# Substitutions in a nanobody against an archaeal AbrB/MazE/SpoVT domain protein

A tyrosine on one of the target's strands marks this site, offering a binder both an aromatic ring and a stretch of backbone to pair with. The target is an archaeal protein containing an AbrB/MazE/SpoVT family DNA-binding domain, and the binder is a nanobody. All structures and outcomes here come from computational prediction, and real binding may differ.

Target sequence: MDVEFLARLQAQNRIQIPVEIRQRFKLKPKEFLEVEVKSLERYDTETFYAKLKPDGRITIPWEIVQVLEIKPGNLLRVRLRAEEE

Starting nanobody: EVQLVESGGGLVQPGGSLRLSCAASDYSVIFVLMGWYRQAPGKGREFVAAITLGGHTAYADSVKGRFTISRDNSKNTVYLQMNSLRAEDTAVYYCAAVDYRNAEYRYWGQGTQVTVSS

The two are predicted to dock like this:
Amino acid sequence: MDVEFLARLQAQNRIQIPVEIRQRFKLKPKEFLEVEVKSLERYDTETFYAKLKPDGRITIPWEIVQVLEIKPGNLLRVRLRAEEE
Amino acid sequence: EVQLVESGGGLVQPGGSLRLSCAASDYSVIFVLMGWYRQAPGKGREFVAAITLGGHTAYADSVKGRFTISRDNSKNTVYLQMNSLRAEDTAVYYCAAVDYRNAEYRYWGQGTQVTVSS
């Protein structure tokens, strides 16, 4: 899997993974996804592995939120990857 | 088990400098970020600075221009250069590191005391 979408940063530094993506790739809670987050204002990116929550969200470490200088409501470019087995 | 070990704390006069170091015990763990927090007596733990694997940094407003964070990825070590120290910088300084493979998992050091006093 290698997909890209836009998402707004939510409260508690979470982003929603679109249901269409979760259904298409059969993503399950507790799976670890490689997440690349890009600030649209600063062009900076950070990449990390995050666990998919039951509600379809992932959490960005708050220090990464500080480094990217993003806030709830900001639009982000998100790229998800998982190794195919 | 990964352990973070801080060093470099001590007593310094106002306007002085200190350099903190924090080394991880296991070079096989990759940290997406390493950073520093501090806790003064009677207060909660507060963010000081962080640096990502790619070298991007963030600082608390109270330390911008005075503190510089850096890291040596080959040694899994993070540094904090503290200049122009003030009495309000007095605290226990804690190293933190976040696992690249699980960004919800955070390692903490045991802390090193920094005291700024005449």

Numbering runs sequentially along each chain rather than by an antibody scheme. Initially, the binder's CDR3 loop pairs with the backbone of that tyrosine, target Tyr49. CDR2 lies between target Glu46 and a helix running from Trp62 to Val67, which CDR1 and the framework also touch. Each variant is made from, and compared with, the best design so far, called the incumbent. All substitutions are in the binder.

Variant 1. R101Y and A103T alter CDR3. Arg101 lies against target Tyr49 and hydrogen-bonds to it, while Ala103 touches target Phe48 and Pro61 and pairs with the Tyr49 backbone. Predicted binding is improved, and this becomes the incumbent. Tyr101 keeps only the packing, and Thr103 retains alanine's contacts while adding a hydrogen bond to the Tyr49 backbone. Ring-to-ring contact or firmer strand pairing could be responsible, but the substitutions are not tested separately.

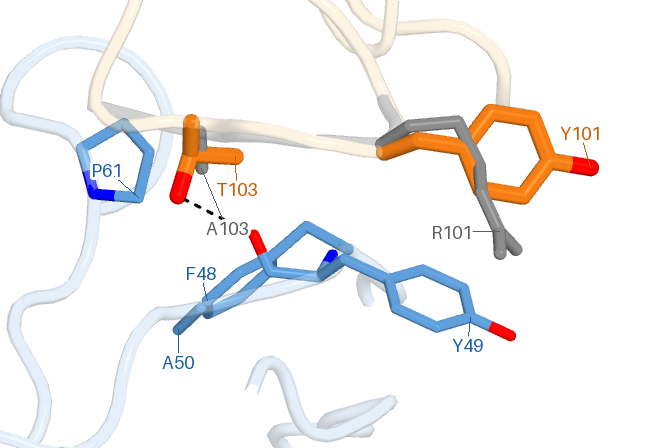
A103T and R101Y near target Phe48, Tyr49 and Pro61, with old side chains gray, new ones orange and target residues blue. Here and below, any dashes link polar atoms that lie close in one sampled model; the text follows the consensus of the predictions, so the two can differ.

Variant 2. Y100W and Y101F change adjacent CDR3 tyrosines. Tyr100 rests along target Thr47, Phe48 and Tyr49, hydrogen-bonds to Glu34 and pairs with the Tyr49 backbone, while Tyr101 leans on Tyr49. Predicted affinity is much lower, and the incumbent stands. The binder can no longer be placed reliably. Both hydroxyls are gone and tryptophan may fit poorly along the strand, though the cause is uncertain.

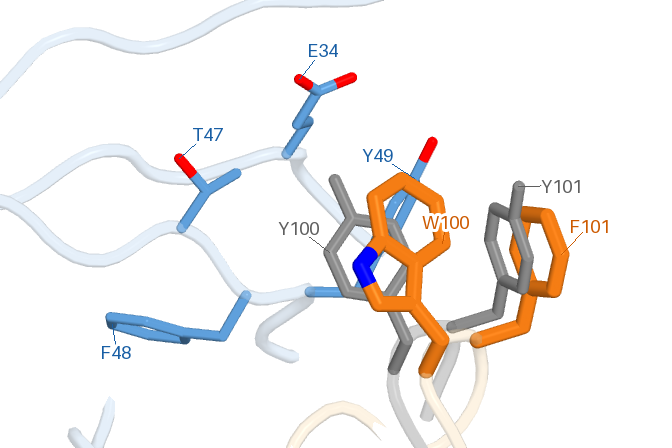
Y100W and Y101F beside target Glu34, Thr47, Phe48 and Tyr49.

Variant 3. Y100W is now combined with H56F in CDR2. Besides the strand contacts of Tyr100, this involves His56, which touches target Asp44, Glu46 and Val67 and hydrogen-bonds to Glu46. The pair is predicted to be very harmful and is dropped. No dependable complex emerges. Tryptophan is common to this variant and the previous one, but phenylalanine is also suspect because it cannot hydrogen-bond to a carboxylate.

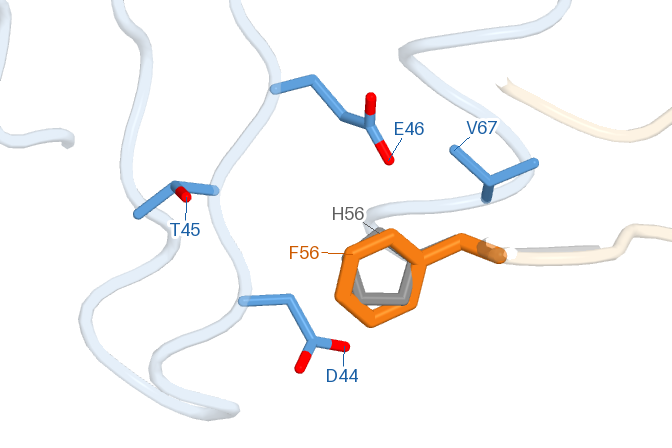
H56F, with the variant laid onto the earlier design's pose, near target Asp44, Glu46 and Val67.

Variant 4. G54S adds a side chain to a CDR2 glycine that makes no consistent target contact. Predicted binding is improved, so the substitution joins the incumbent. Ser54 hydrogen-bonds to target Glu46, as binder Thr52 and His56 already do. That bond may contribute, and replacing glycine may also steady the loop.

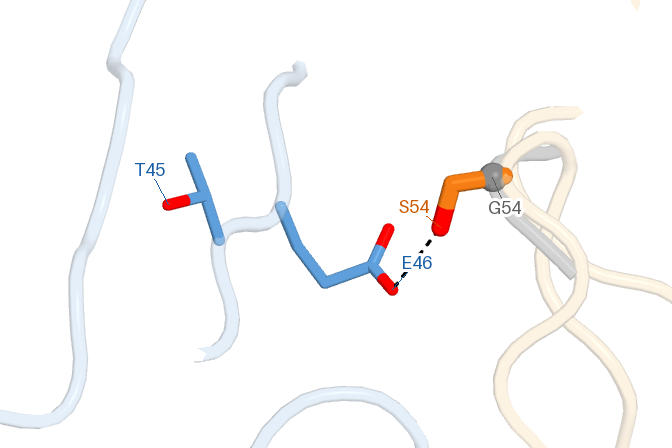
G54S beside target Thr45 and Glu46.

Variant 5. E104D shortens a CDR3 glutamate that lies against target Lys51 and forms a salt bridge with Lys53. Predicted binding is essentially unchanged, and Glu104 stays. Asp104 forms its salt bridge with Lys51 instead, suggesting that either lysine can partner an acidic side chain here.

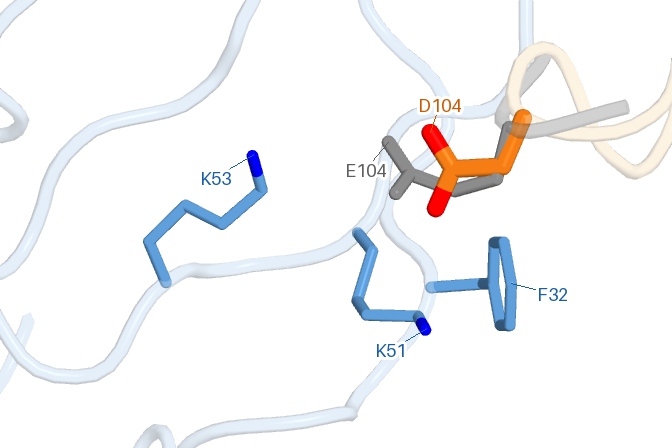
E104D near target Phe32, Lys51 and Lys53.

Variant 6. Y100N and R106T replace the CDR3 ring lying along target Thr47 to Tyr49 and the arginine that forms a salt bridge with target Glu63. Predicted binding is sharply reduced, leaving the incumbent in place. The model finds no trustworthy arrangement of the chains. Asparagine offers little packing surface and threonine has no charge, so either loss could matter.

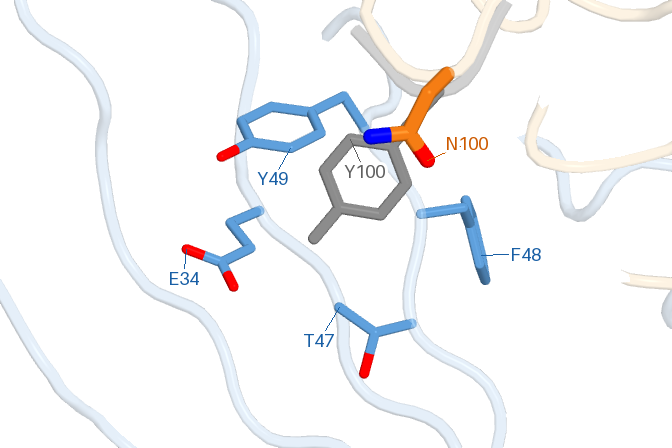
Y100N beside target Glu34, Thr47, Phe48 and Tyr49.

Variant 7. H56N and R106G replace the histidine among target Asp44, Glu46 and Val67 and the arginine paired with target Glu63. Predicted affinity falls steeply, and neither is kept. Asn56 still hydrogen-bonds to Glu46 and touches Val67, but loses Asp44. Gly106 makes no lasting contact, while binder Glu104 gains a salt bridge with target Lys51. The missing Glu63 salt bridge is a plausible cause, though Asn56 may contribute.

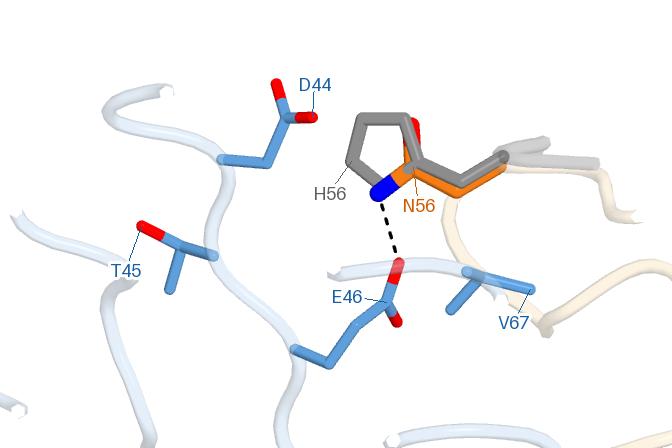
H56N among target Asp44, Glu46 and Val67.

Variant 8. S54Y and H56F put aromatic rings at two CDR2 positions that hydrogen-bond to target Glu46. The combination is predicted to be very harmful, so the incumbent remains. The binder's position becomes uncertain. The rings may crowd this acidic patch while depriving Glu46 of well-placed donors.

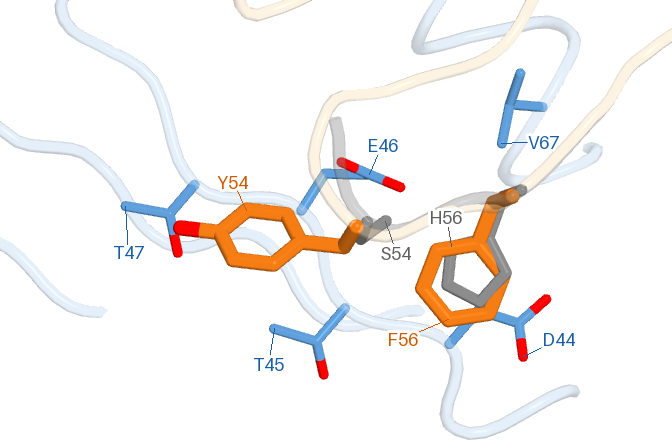
S54Y and H56F near target Asp44, Thr45, Glu46 and Val67.

Variant 9. T52A and T103M replace two threonines. Thr52 hydrogen-bonds to target Glu46 and touches Val67, while Thr103 bonds to the Tyr49 backbone beside Phe48 and Pro61. Predicted binding is greatly reduced, and the variant is set aside. No credible binding mode results. CDR2 and CDR3 each lose a hydroxyl, and this variant alone cannot show which matters more.

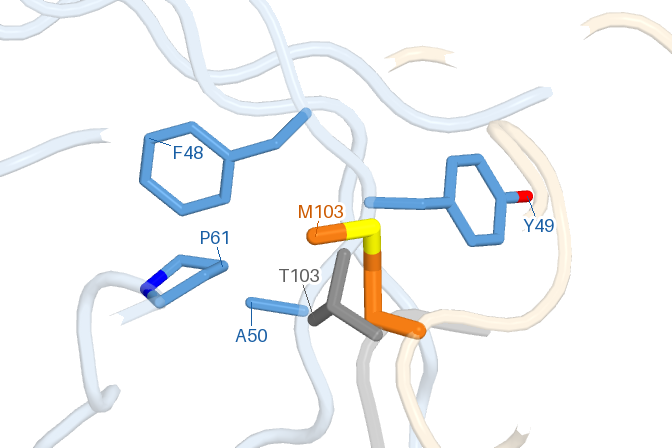
T103M near target Phe48, Tyr49, Ala50 and Pro61.

Variant 10. T57V swaps the hydroxyl for a methyl group on a CDR2 residue that only grazes target Val67. The substitution is predicted to be harmless but offers no gain, so it is not adopted. Val57 is just as peripheral, which probably explains why its polarity matters little.

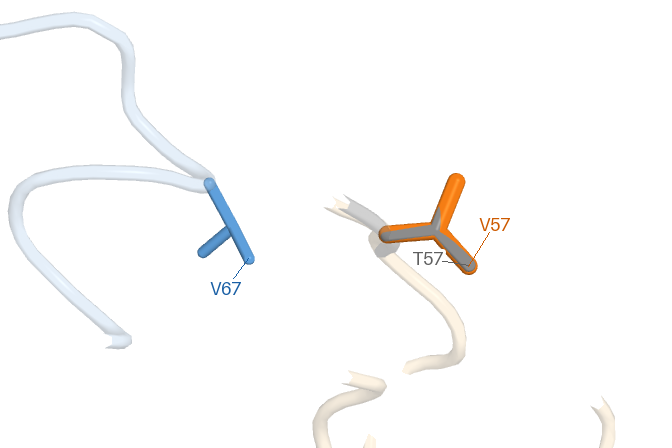
T57V near target Val67.

Variant 11. L33M changes a CDR1 leucine resting on target Glu63 and Ile64, and V98L lengthens a CDR3 valine with no regular target contact. Predicted affinity is higher, and both enter the incumbent. Leu98 reaches target Pro61, Met33 keeps only the Glu63 contact, and binder Val32 settles against target Phe48. Better nonpolar packing near the start of the helix is a possible reason, but neither substitution can be credited alone.

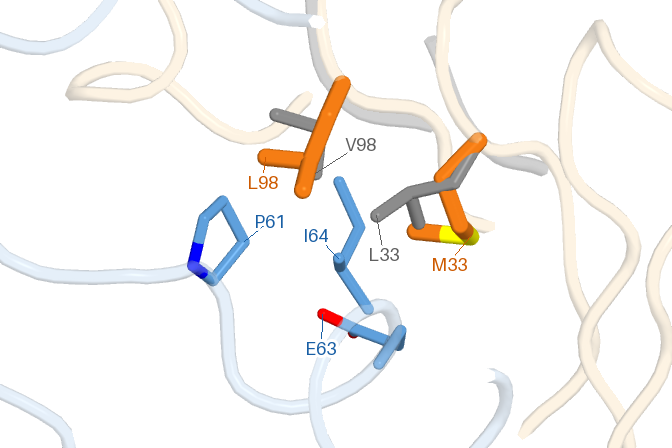
L33M and V98L near target Pro61, Glu63 and Ile64.

Variant 12. S54V and L98I replace the serine bonded to target Glu46 and the leucine touching target Pro61. Predicted binding is about unchanged, and the incumbent is retained. Val54 only brushes target Thr45 and Glu46, and Ile98 only brushes Pro61 and Glu63. The contacts do not explain this tolerance, which suggests that neither the serine's hydrogen bond nor the leucine's packing is essential.

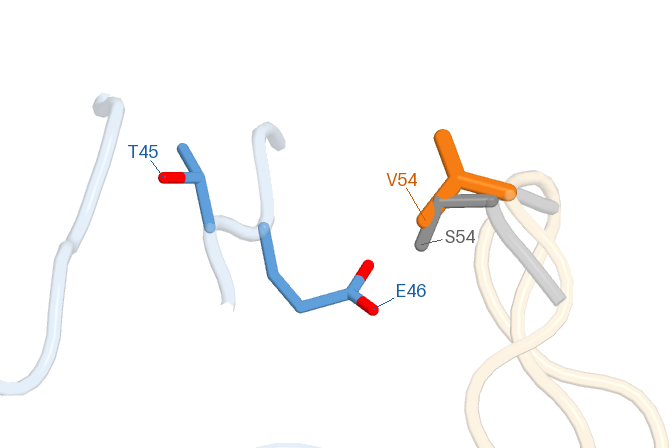
S54V beside target Thr45 and Glu46.

Variant 13. T57V, at the margin by target Val67, is paired with T103Y, at the threonine bonded to the target Tyr49 backbone. Predicted binding is reduced, so both are discarded. Val57 remains marginal. Tyr103 spreads over target Phe48, Tyr49, Ala50 and Pro61 and bonds to the Thr59 backbone, but its hydrogen bonds to Tyr49 disappear. Binder Leu98 also loses Pro61, and Glu104 rearranges. Since T57V was neutral earlier, the tyrosine is the likely cause, perhaps by disturbing strand pairing.

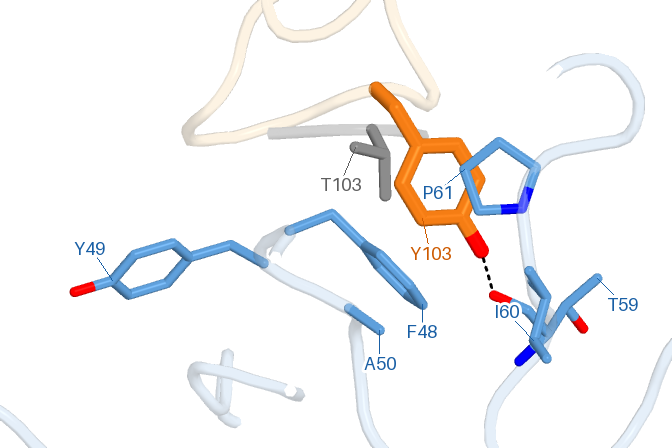
T103Y among target Phe48, Tyr49, Ala50, Thr59 and Pro61.

Variant 14. T52F and R106H replace the threonine hydrogen-bonded to target Glu46 and the arginine that forms a salt bridge with target Glu63. Predicted affinity is lower, and the incumbent holds. Phe52 touches target Glu46, Glu63, Ile64 and Val67 but makes no hydrogen bond. His106 touches Glu63 with a hydrogen bond in place of the salt bridge. Binder Val32, Ala50 and Ala58 lose contacts, so the added bulk may shift the interface, although the weaker charge pairing could also matter.

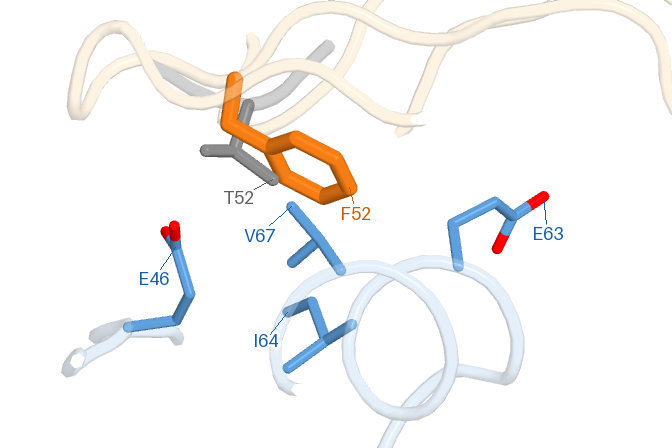
T52F among target Glu46, Glu63, Ile64 and Val67.

Variant 15. T103M alone replaces the threonine that touches target Phe48 and Pro61 and bonds to the Tyr49 backbone. It is predicted to be very harmful and is not carried forward. Met103 keeps the packing but loses both side-chain and backbone hydrogen bonds to Tyr49, and binder Val32 and Glu104 each lose some packing. Alanine and threonine preserve the strand pairing whereas methionine and tyrosine do not, suggesting that this position needs a small residue. Methionine could thus account for much of the loss in variant 9.

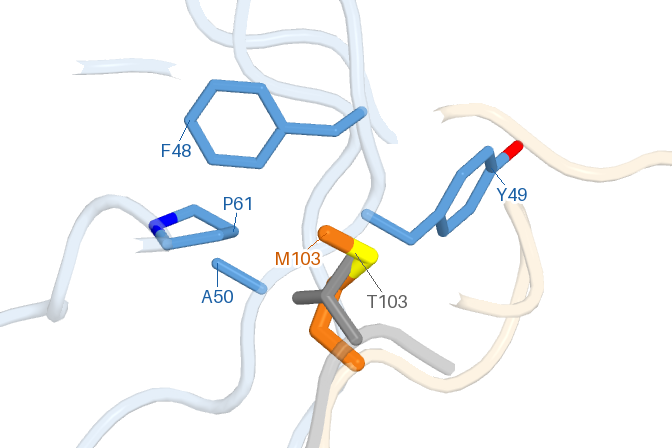
T103M beside target Phe48, Tyr49, Ala50 and Pro61.

Variant 16. A58F enlarges a CDR2 alanine against target Gln66 and Val67, and Y100I replaces the tyrosine that lies along Thr47 to Tyr49 and bonds to Glu34. Predicted binding is strongly reduced, and the incumbent is unaltered. Phe58 keeps the same partners. Ile100 retains only the backbone pairing with Tyr49, which binder Thr103 now loses. The absent ring is the likelier explanation, although Phe58 is not tested alone.

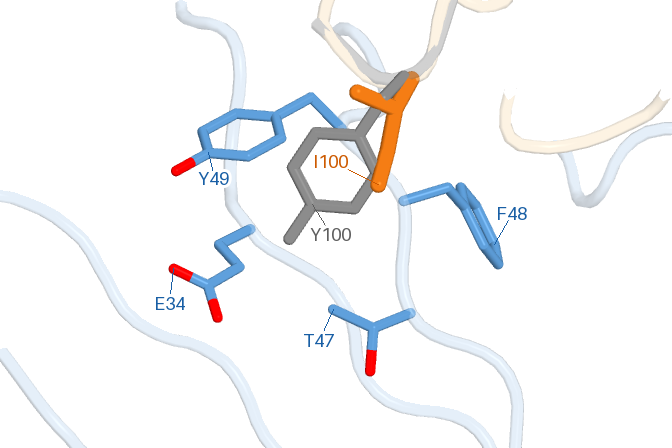
Y100I beside target Glu34, Thr47, Phe48 and Tyr49.

The best design overall is variant 11, which carries L33M, G54S, V98L, R101Y and A103T. Its interface is modelled with confidence, and its predicted binding is much improved over the start.

Final nanobody: EVQLVESGGGLVQPGGSLRLSCAASDYSVIFVMMGWYRQAPGKGREFVAAITLSGHTAYADSVKGRFTISRDNSKNTVYLQMNSLRAEDTAVYYCAALDYYNTEYRYWGQGTQVTVSS

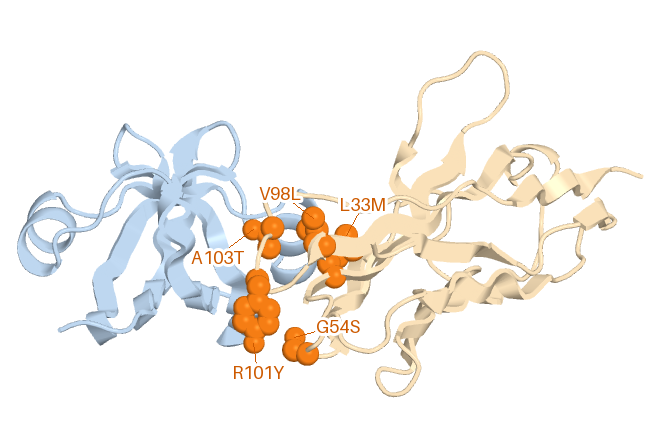
The final complex, with the target pale blue, the binder pale orange and side chains that differ from the start as orange spheres.

For this target, the predictions favor a CDR3 that pairs with the Tyr49 backbone through binder positions 100 and 103. The clearest requirement is a small residue at 103, with threonine in the best design and methionine and tyrosine best avoided. Tyrosine is favored at 100, where it covers the strand and can reach target Glu34. Every variant replacing it fares much worse, though each carries a second substitution.

The target's acidic residues appear to want polar partners: binder Thr52 and His56 for Glu46, and the positively charged Arg106 for Glu63, which binder Tyr37 also hydrogen-bonds. This evidence likewise comes from paired substitutions, and it argues against phenylalanine at 52 or 56 and against removing the charge at 106. Elsewhere there is more latitude, with serine or valine accepted at binder position 54, threonine or valine at 57, leucine or isoleucine at 98, and either acidic residue at 104 facing the target's lysines. Added packing is not favored when it costs the strand pairing or the polar contacts around Glu46 and Glu63.